A tryptophan on a β-strand, with a second tryptophan beside it in a loop, marks this site on bacterial GDP-mannose pyrophosphatase. The binder is a 70-residue helical miniprotein. All structures here are predicted, and effects on binding are judged by computation rather than measured.

Target sequence: MLQHWRTLSSRAIHENPWWTYRLDDFEIPGGVKGQYHYVHTAGSSMVVPLTDDGRIIMVNQYRYLGRRESMEFPCGSLQHGQTYLETAHQELREEAGYTARTLESVGRFNPYNGVTDEMCEVFVATGLSPTQAQPDATEEFEVVACRPAELEALISQAKVWDGMTLAAWALARETVLGRLG

Starting binder: MKTKRELFEESLDELIEIVEEELRRNGVPEPARAVAIAALRAMRRNRGSPRRVQSLLVTILALINAAQRR

The strand tryptophan, Trp19, meets the binder's first and third helices. Helix 1 also contacts the target's His14, Asn16 and Trp18, while helix 3 crosses Val39 and His37. Each variant is compared with its parent, the best design up to that point.

## Variant 1: S11N, N26Q, Q68G

With S11N, N26Q and Q68G, predicted affinity decreases, and no reliable pose emerges. In the parent, the binder's Ser11 hydrogen-bonds to the target's His14 and Asn16, Asn26 grazes target Gln35 and His37, and Gln68 hydrogen-bonds to His37. Asparagine may be too bulky for serine's place, but the three effects cannot be separated.

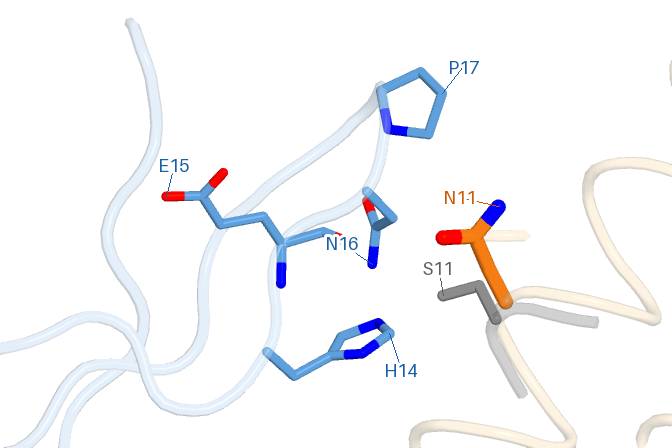
S11N near target His14 and Asn16, with the old side chain in gray, the new in orange and target residues in blue. Each close-up shows one of several predicted models, with close polar atoms joined by dashes; the description keeps to bonds found in a majority of the models.

## Variant 2: L57W, V58I

Pairing L57W with V58I decreases predicted affinity. The binder's Leu57 rests on target Trp19 and Val39, and its Val58 on Val39, Tyr112 and Val115. Both replacements are hydrophobic, yet the complex becomes uncertain. Shape is a plausible cause, since an indole needs much more room than leucine.

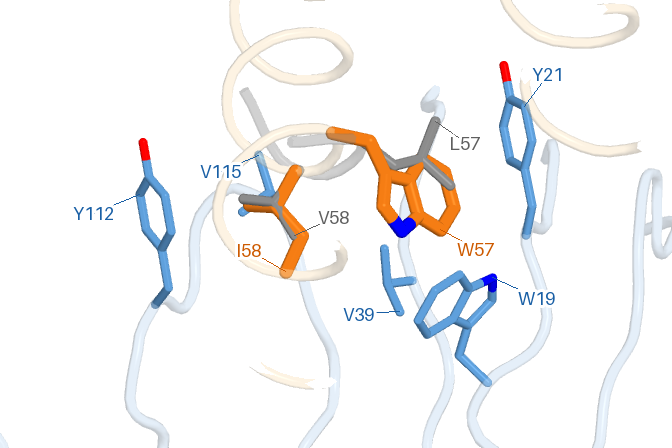
L57W and V58I with target Trp19, Val39, Tyr112 and Val115.

## Variant 3: E22N, N26Q, Q68Y

E22N, N26Q and Q68Y bring a large decrease in predicted affinity. The binder's Glu22 lies against target Tyr21, while Asn26 and Gln68 sit near target Gln35 and His37. Shortening residue 22 could cost packing, and a tyrosine might crowd His37, but no dependable model is available to decide.

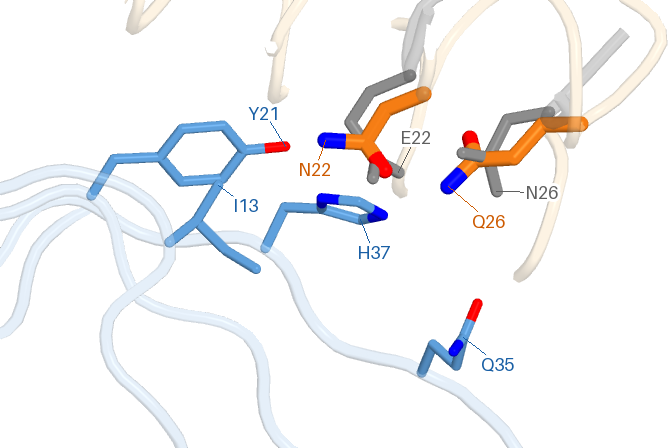
E22N and N26Q near target Tyr21, Gln35 and His37.

## Variant 4: L61R, Q68N

Predicted affinity decreases sharply with L61R and Q68N, leaving the binder's placement unresolved. Its Leu61 normally packs against the target's Tyr21, His37 and Tyr38, where arginine would bring a charge that is costly to bury. The shorter amide at position 68 may also fall short of His37.

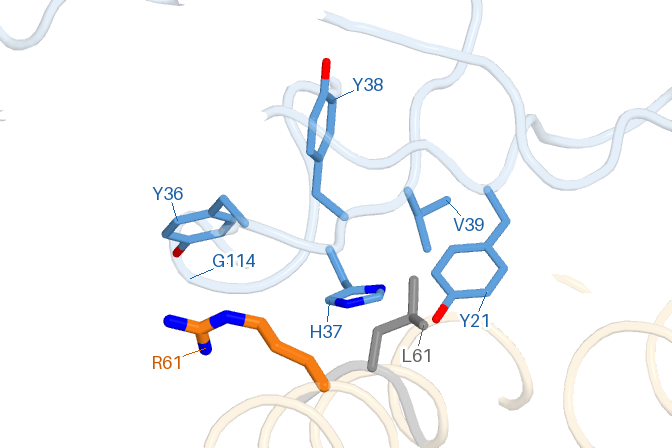
L61R among target Tyr21, His37, Tyr38 and Val39.

## Variant 5: E22W, N26L, Q54I

The combination E22W, N26L and Q54I decreases predicted affinity. The parent's Gln54 lies across target Trp19 and Val39, Glu22 meets Tyr21, and Asn26 is peripheral. All three become hydrophobic, but no convincing complex forms. The bulky tryptophan or the β-branched isoleucine may fit poorly.

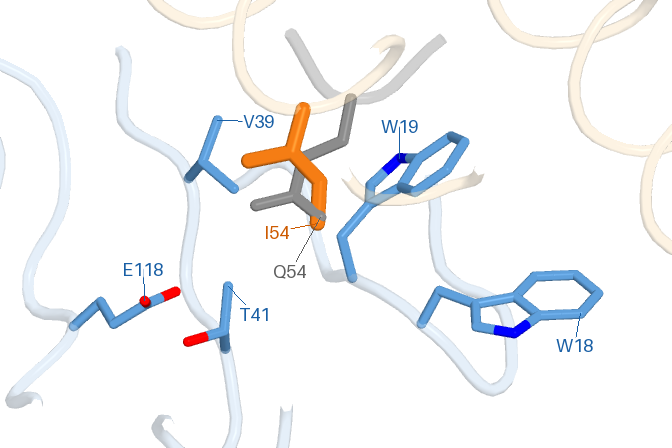
Q54I beside target Trp19, Val39, Thr41 and Glu118.

## Variant 6: K4V, I18N, A62S

K4V, I18N and A62S together decrease predicted affinity and leave the pose in doubt. The binder's Lys4 and Ala62 only brush target Trp18 and Val115, respectively, whereas Ile18 packs against target His14. Losing that nonpolar cover for the imidazole is a reasonable suspect, though it is not tested alone.

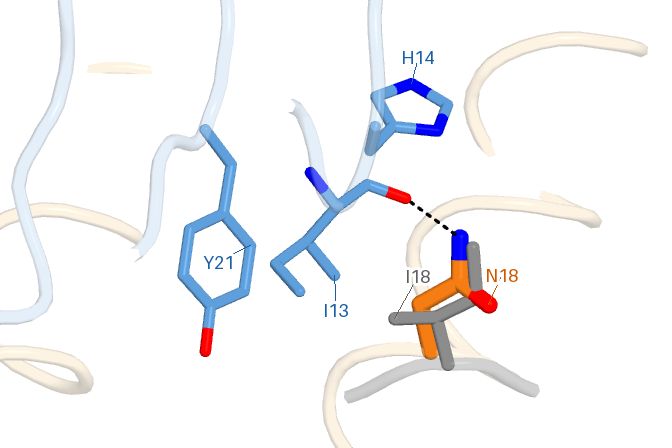
I18N with target Ile13, His14 and Tyr21.

## Variant 7: I64Q

The single mutation I64Q causes a large decrease in predicted affinity. Ile64, late in the binder's third helix, packs on target His37, and with glutamine there the binder has no trustworthy placement. This suggests that the ring needs a compact nonpolar partner here, which a flexible amide cannot supply.

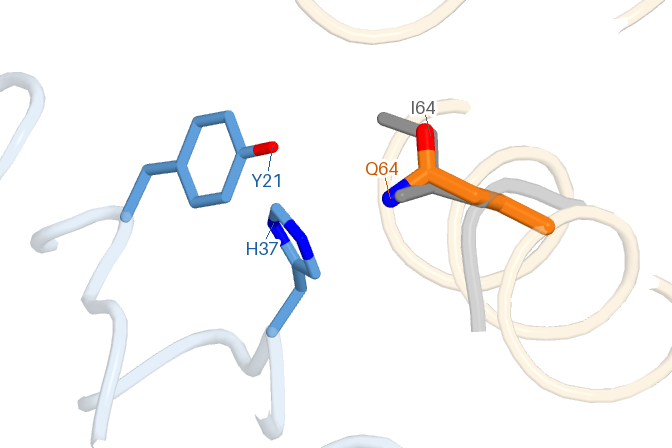
I64Q beside target Tyr21 and His37.

## Variant 8: L15F, L61M

For L15F with L61M, predicted affinity decreases. The binder's Leu15 contacts target His14 and Trp19, and Leu61 contacts Tyr21, His37 and Tyr38. Both positions stay nonpolar, yet the modelled complex is unreliable. One or both may depend on leucine's branched outline, which neither a ring nor a linear chain reproduces.

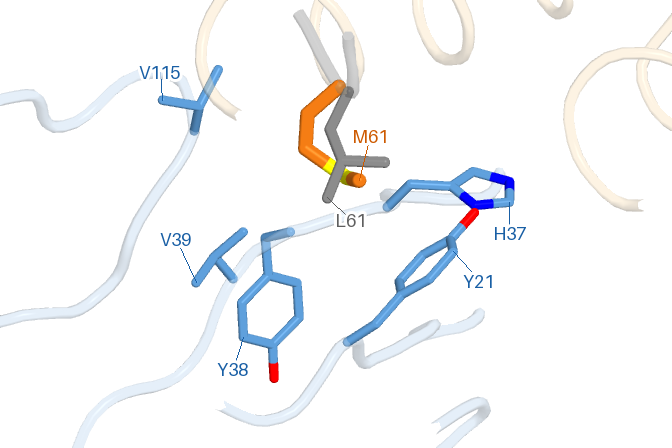
L61M with target Tyr21, His37 and Tyr38.

## Variant 9: F8L, V35A

With F8L and V35A, predicted affinity increases, and this variant becomes the parent. The binder's Phe8 touches both target tryptophans, whereas Leu8 keeps only Trp18, and Ser11 now also packs against target Asn16. Binder position 35, in helix 2, has no steady target contact before or after. The smaller leucine may let helix 1 settle differently, but neither mutation can be credited alone.

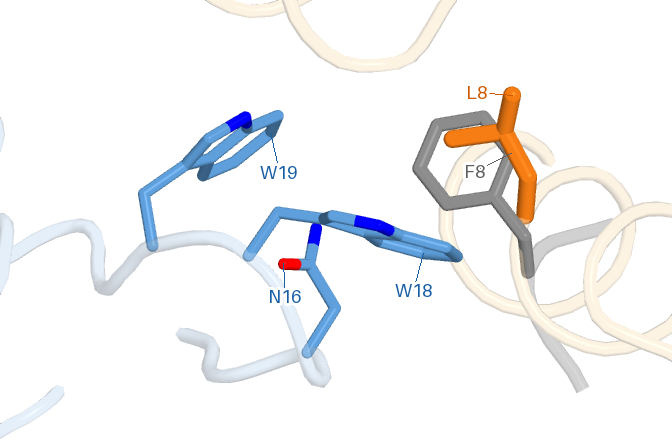
F8L near target Asn16, Trp18 and Trp19.

## Variant 10: S11N, P50L

Combining S11N with P50L decreases predicted affinity greatly. The binder's Pro50 packs on target Trp18 and makes a backbone hydrogen bond to Trp19. Leucine could disturb this geometry at the start of helix 3, while asparagine could disrupt Ser11's bonds to target His14 and Asn16. Both variants carrying S11N lack a credible pose, though both also contain other mutations.

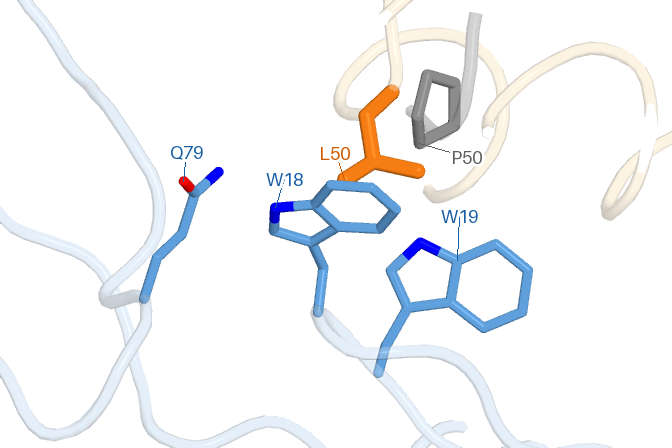
P50L beside target Trp18, Trp19 and Gln79.

## Variant 11: L61K

L61K alone produces a steep decrease in predicted affinity, with no well-defined complex. Lysine puts a charge where the binder's leucine meets target Tyr21, His37 and Tyr38. Together with the arginine and methionine variants, this suggests a position that prefers a side chain both uncharged and leucine-shaped.

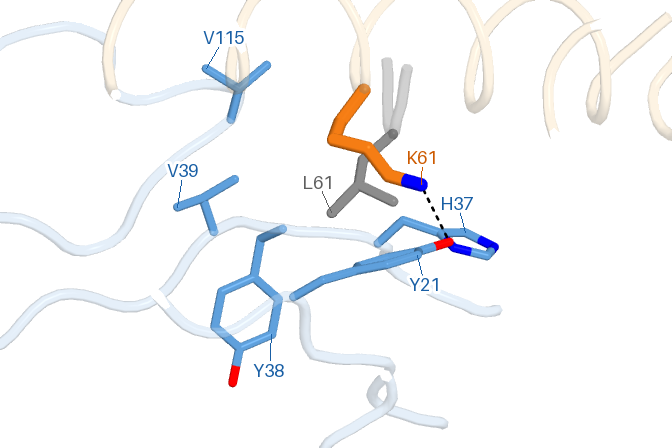
L61K among target Tyr21, His37 and Tyr38.

## Variant 12: Q68G

On its own, Q68G leaves predicted affinity about the same, and the parent is retained. Glycine gives up the packing on target Gln35 and the hydrogen bond to His37. These contacts, near the binder's C-terminus, appear dispensable. The decrease in variant 1 therefore more likely involves S11N or N26Q, although the parent differs.

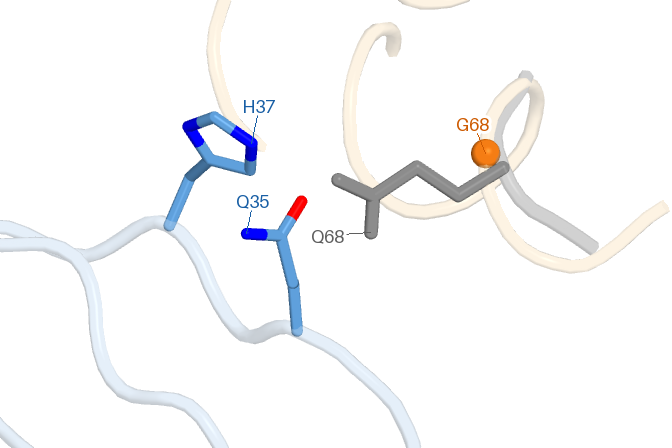
Q68G near target Gln35 and His37.

## Variant 13: E14R

Predicted affinity is essentially unchanged by E14R, which is not adopted here. Glutamate and arginine at this helix 1 position both pack against the target's His14. Tolerance of a charge reversal implies that the contact depends mainly on the aliphatic stem they share.

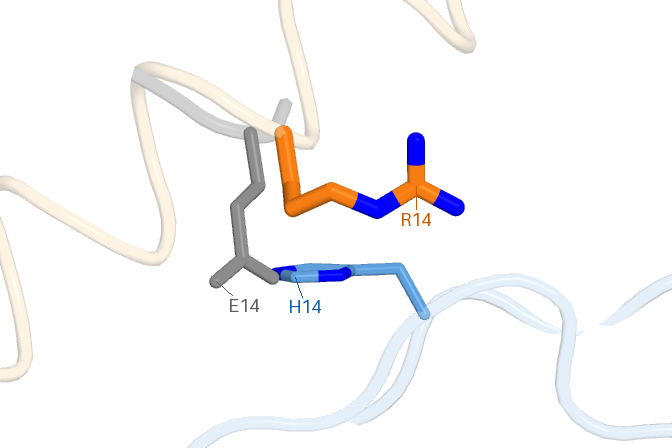
E14R against target His14.

## Variant 14: E14R, A39G, Q54M

When E14R is joined by A39G and Q54M, predicted affinity increases, and all three are carried forward. The binder's Arg14 still packs on target His14, and its residue 39, in helix 2, remains without steady target contact. Met54 loses the hydrogen bond that this parent's glutamine makes to target Glu118, but keeps Trp19 and Val39 and adds Thr41. A like-charge approach between binder Arg25 and target Arg11 also disappears.

Unbranched methionine may follow this surface better than the isoleucine of variant 5. Since E14R alone is neutral, Q54M is an attractive explanation, but it is not isolated from A39G.

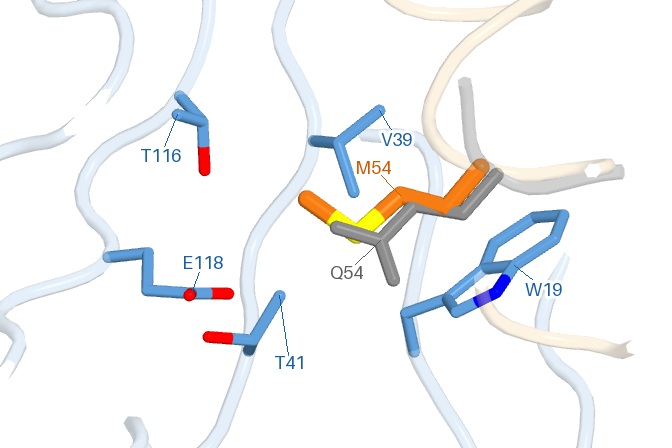
Q54M with target Trp19, Val39, Thr41 and Glu118.

## Variant 15: V58L

V58L increases predicted affinity and passes into the parent. Leucine contacts the same target residues as valine: Val39, Tyr112 and Val115. Its extra reach probably fills this hydrophobic patch more fully, and it suits a helix better. Isoleucine was tried here only alongside L57W, so its own effect is unknown.

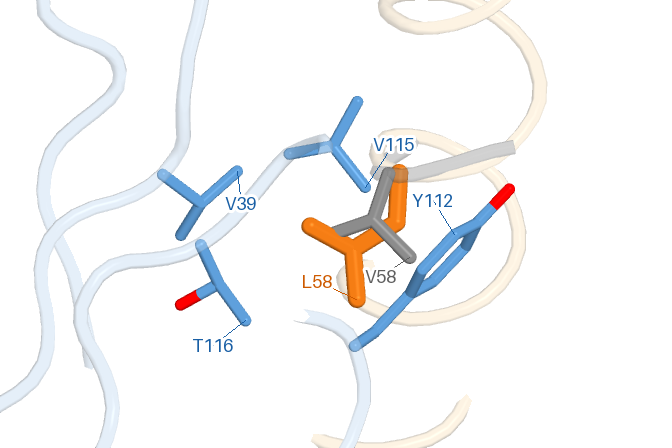
V58L against target Val39, Tyr112 and Val115.

## Variant 16: R51F, L61M

A large decrease in predicted affinity follows R51F and L61M, and the pose becomes uncertain. The binder's Arg51 hydrogen-bonds to target Ser77 and forms a salt bridge with Glu118, neither of which a phenyl ring can do. Methionine again replaces the leucine against target Tyr21, His37 and Tyr38, so either mutation may contribute.

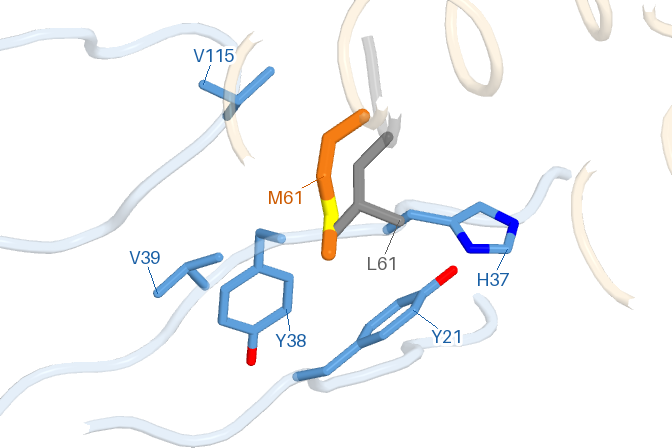
L61M beside target Tyr21, His37, Tyr38 and Val39.

## Variant 17: L7Q, E21R

L7Q with E21R makes little difference to predicted affinity, and neither is kept. The binder's Gln7 packs on target Trp18 as leucine does, and its residue 21 has no lasting target contact in either form. Binder Arg25 gains a hydrogen bond to target Gln35, without evident net benefit.

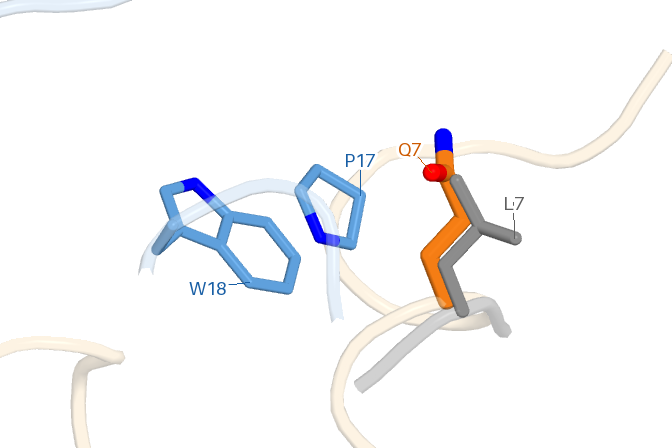
L7Q beside target Pro17 and Trp18.

## The resulting design

The best design is variant 15, carrying F8L, E14R, V35A, A39G, Q54M and V58L. Its interface is modelled with confidence, and its predicted affinity is far above that of the starting binder.

Final binder: MKTKRELLEESLDRLIEIVEEELRRNGVPEPARAAAIAGLRAMRRNRGSPRRVMSLLLTILALINAAQRR

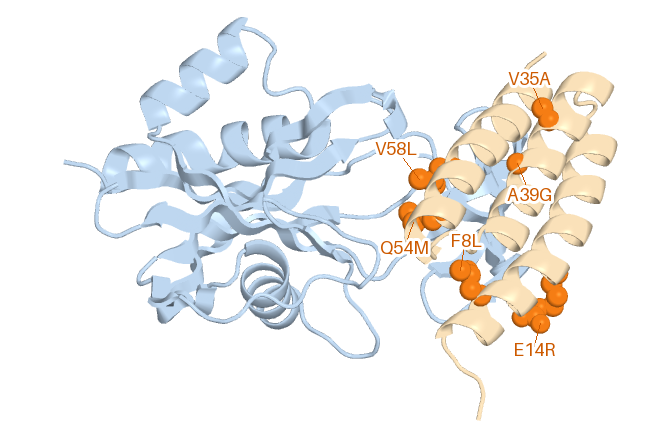
The final complex, with the target in pale blue, the binder in pale orange and side chains that differ from the start as orange spheres.

## What this target wants

The predictions favor a closely fitted nonpolar face on helix 3. Met54 and Leu57 cover target Trp19 and Val39, Leu58 reaches Tyr112 and Val115, Leu61 meets Tyr21, His37 and Tyr38, and Ile64 rests on His37. Single mutations give the clearest evidence, favoring leucine over valine at 58, leucine over lysine at 61 and isoleucine over glutamine at 64.

Around this face, the models support keeping the binder's Ser11 for target His14 and Asn16, Pro50 for the tryptophans, and Arg51 for Ser77 and Glu118, although these are altered only in combinations. Medium-sized aliphatic residues at binder positions 8, 15 and 18 appear to suit target Trp18 and His14. Binder positions 7, 14, 21 and 68 tolerate at least some change.

The main things to avoid are a charge at position 61 and a polar replacement at 64. New aromatic bulk also warrants caution, since every variant introducing it has lower predicted affinity.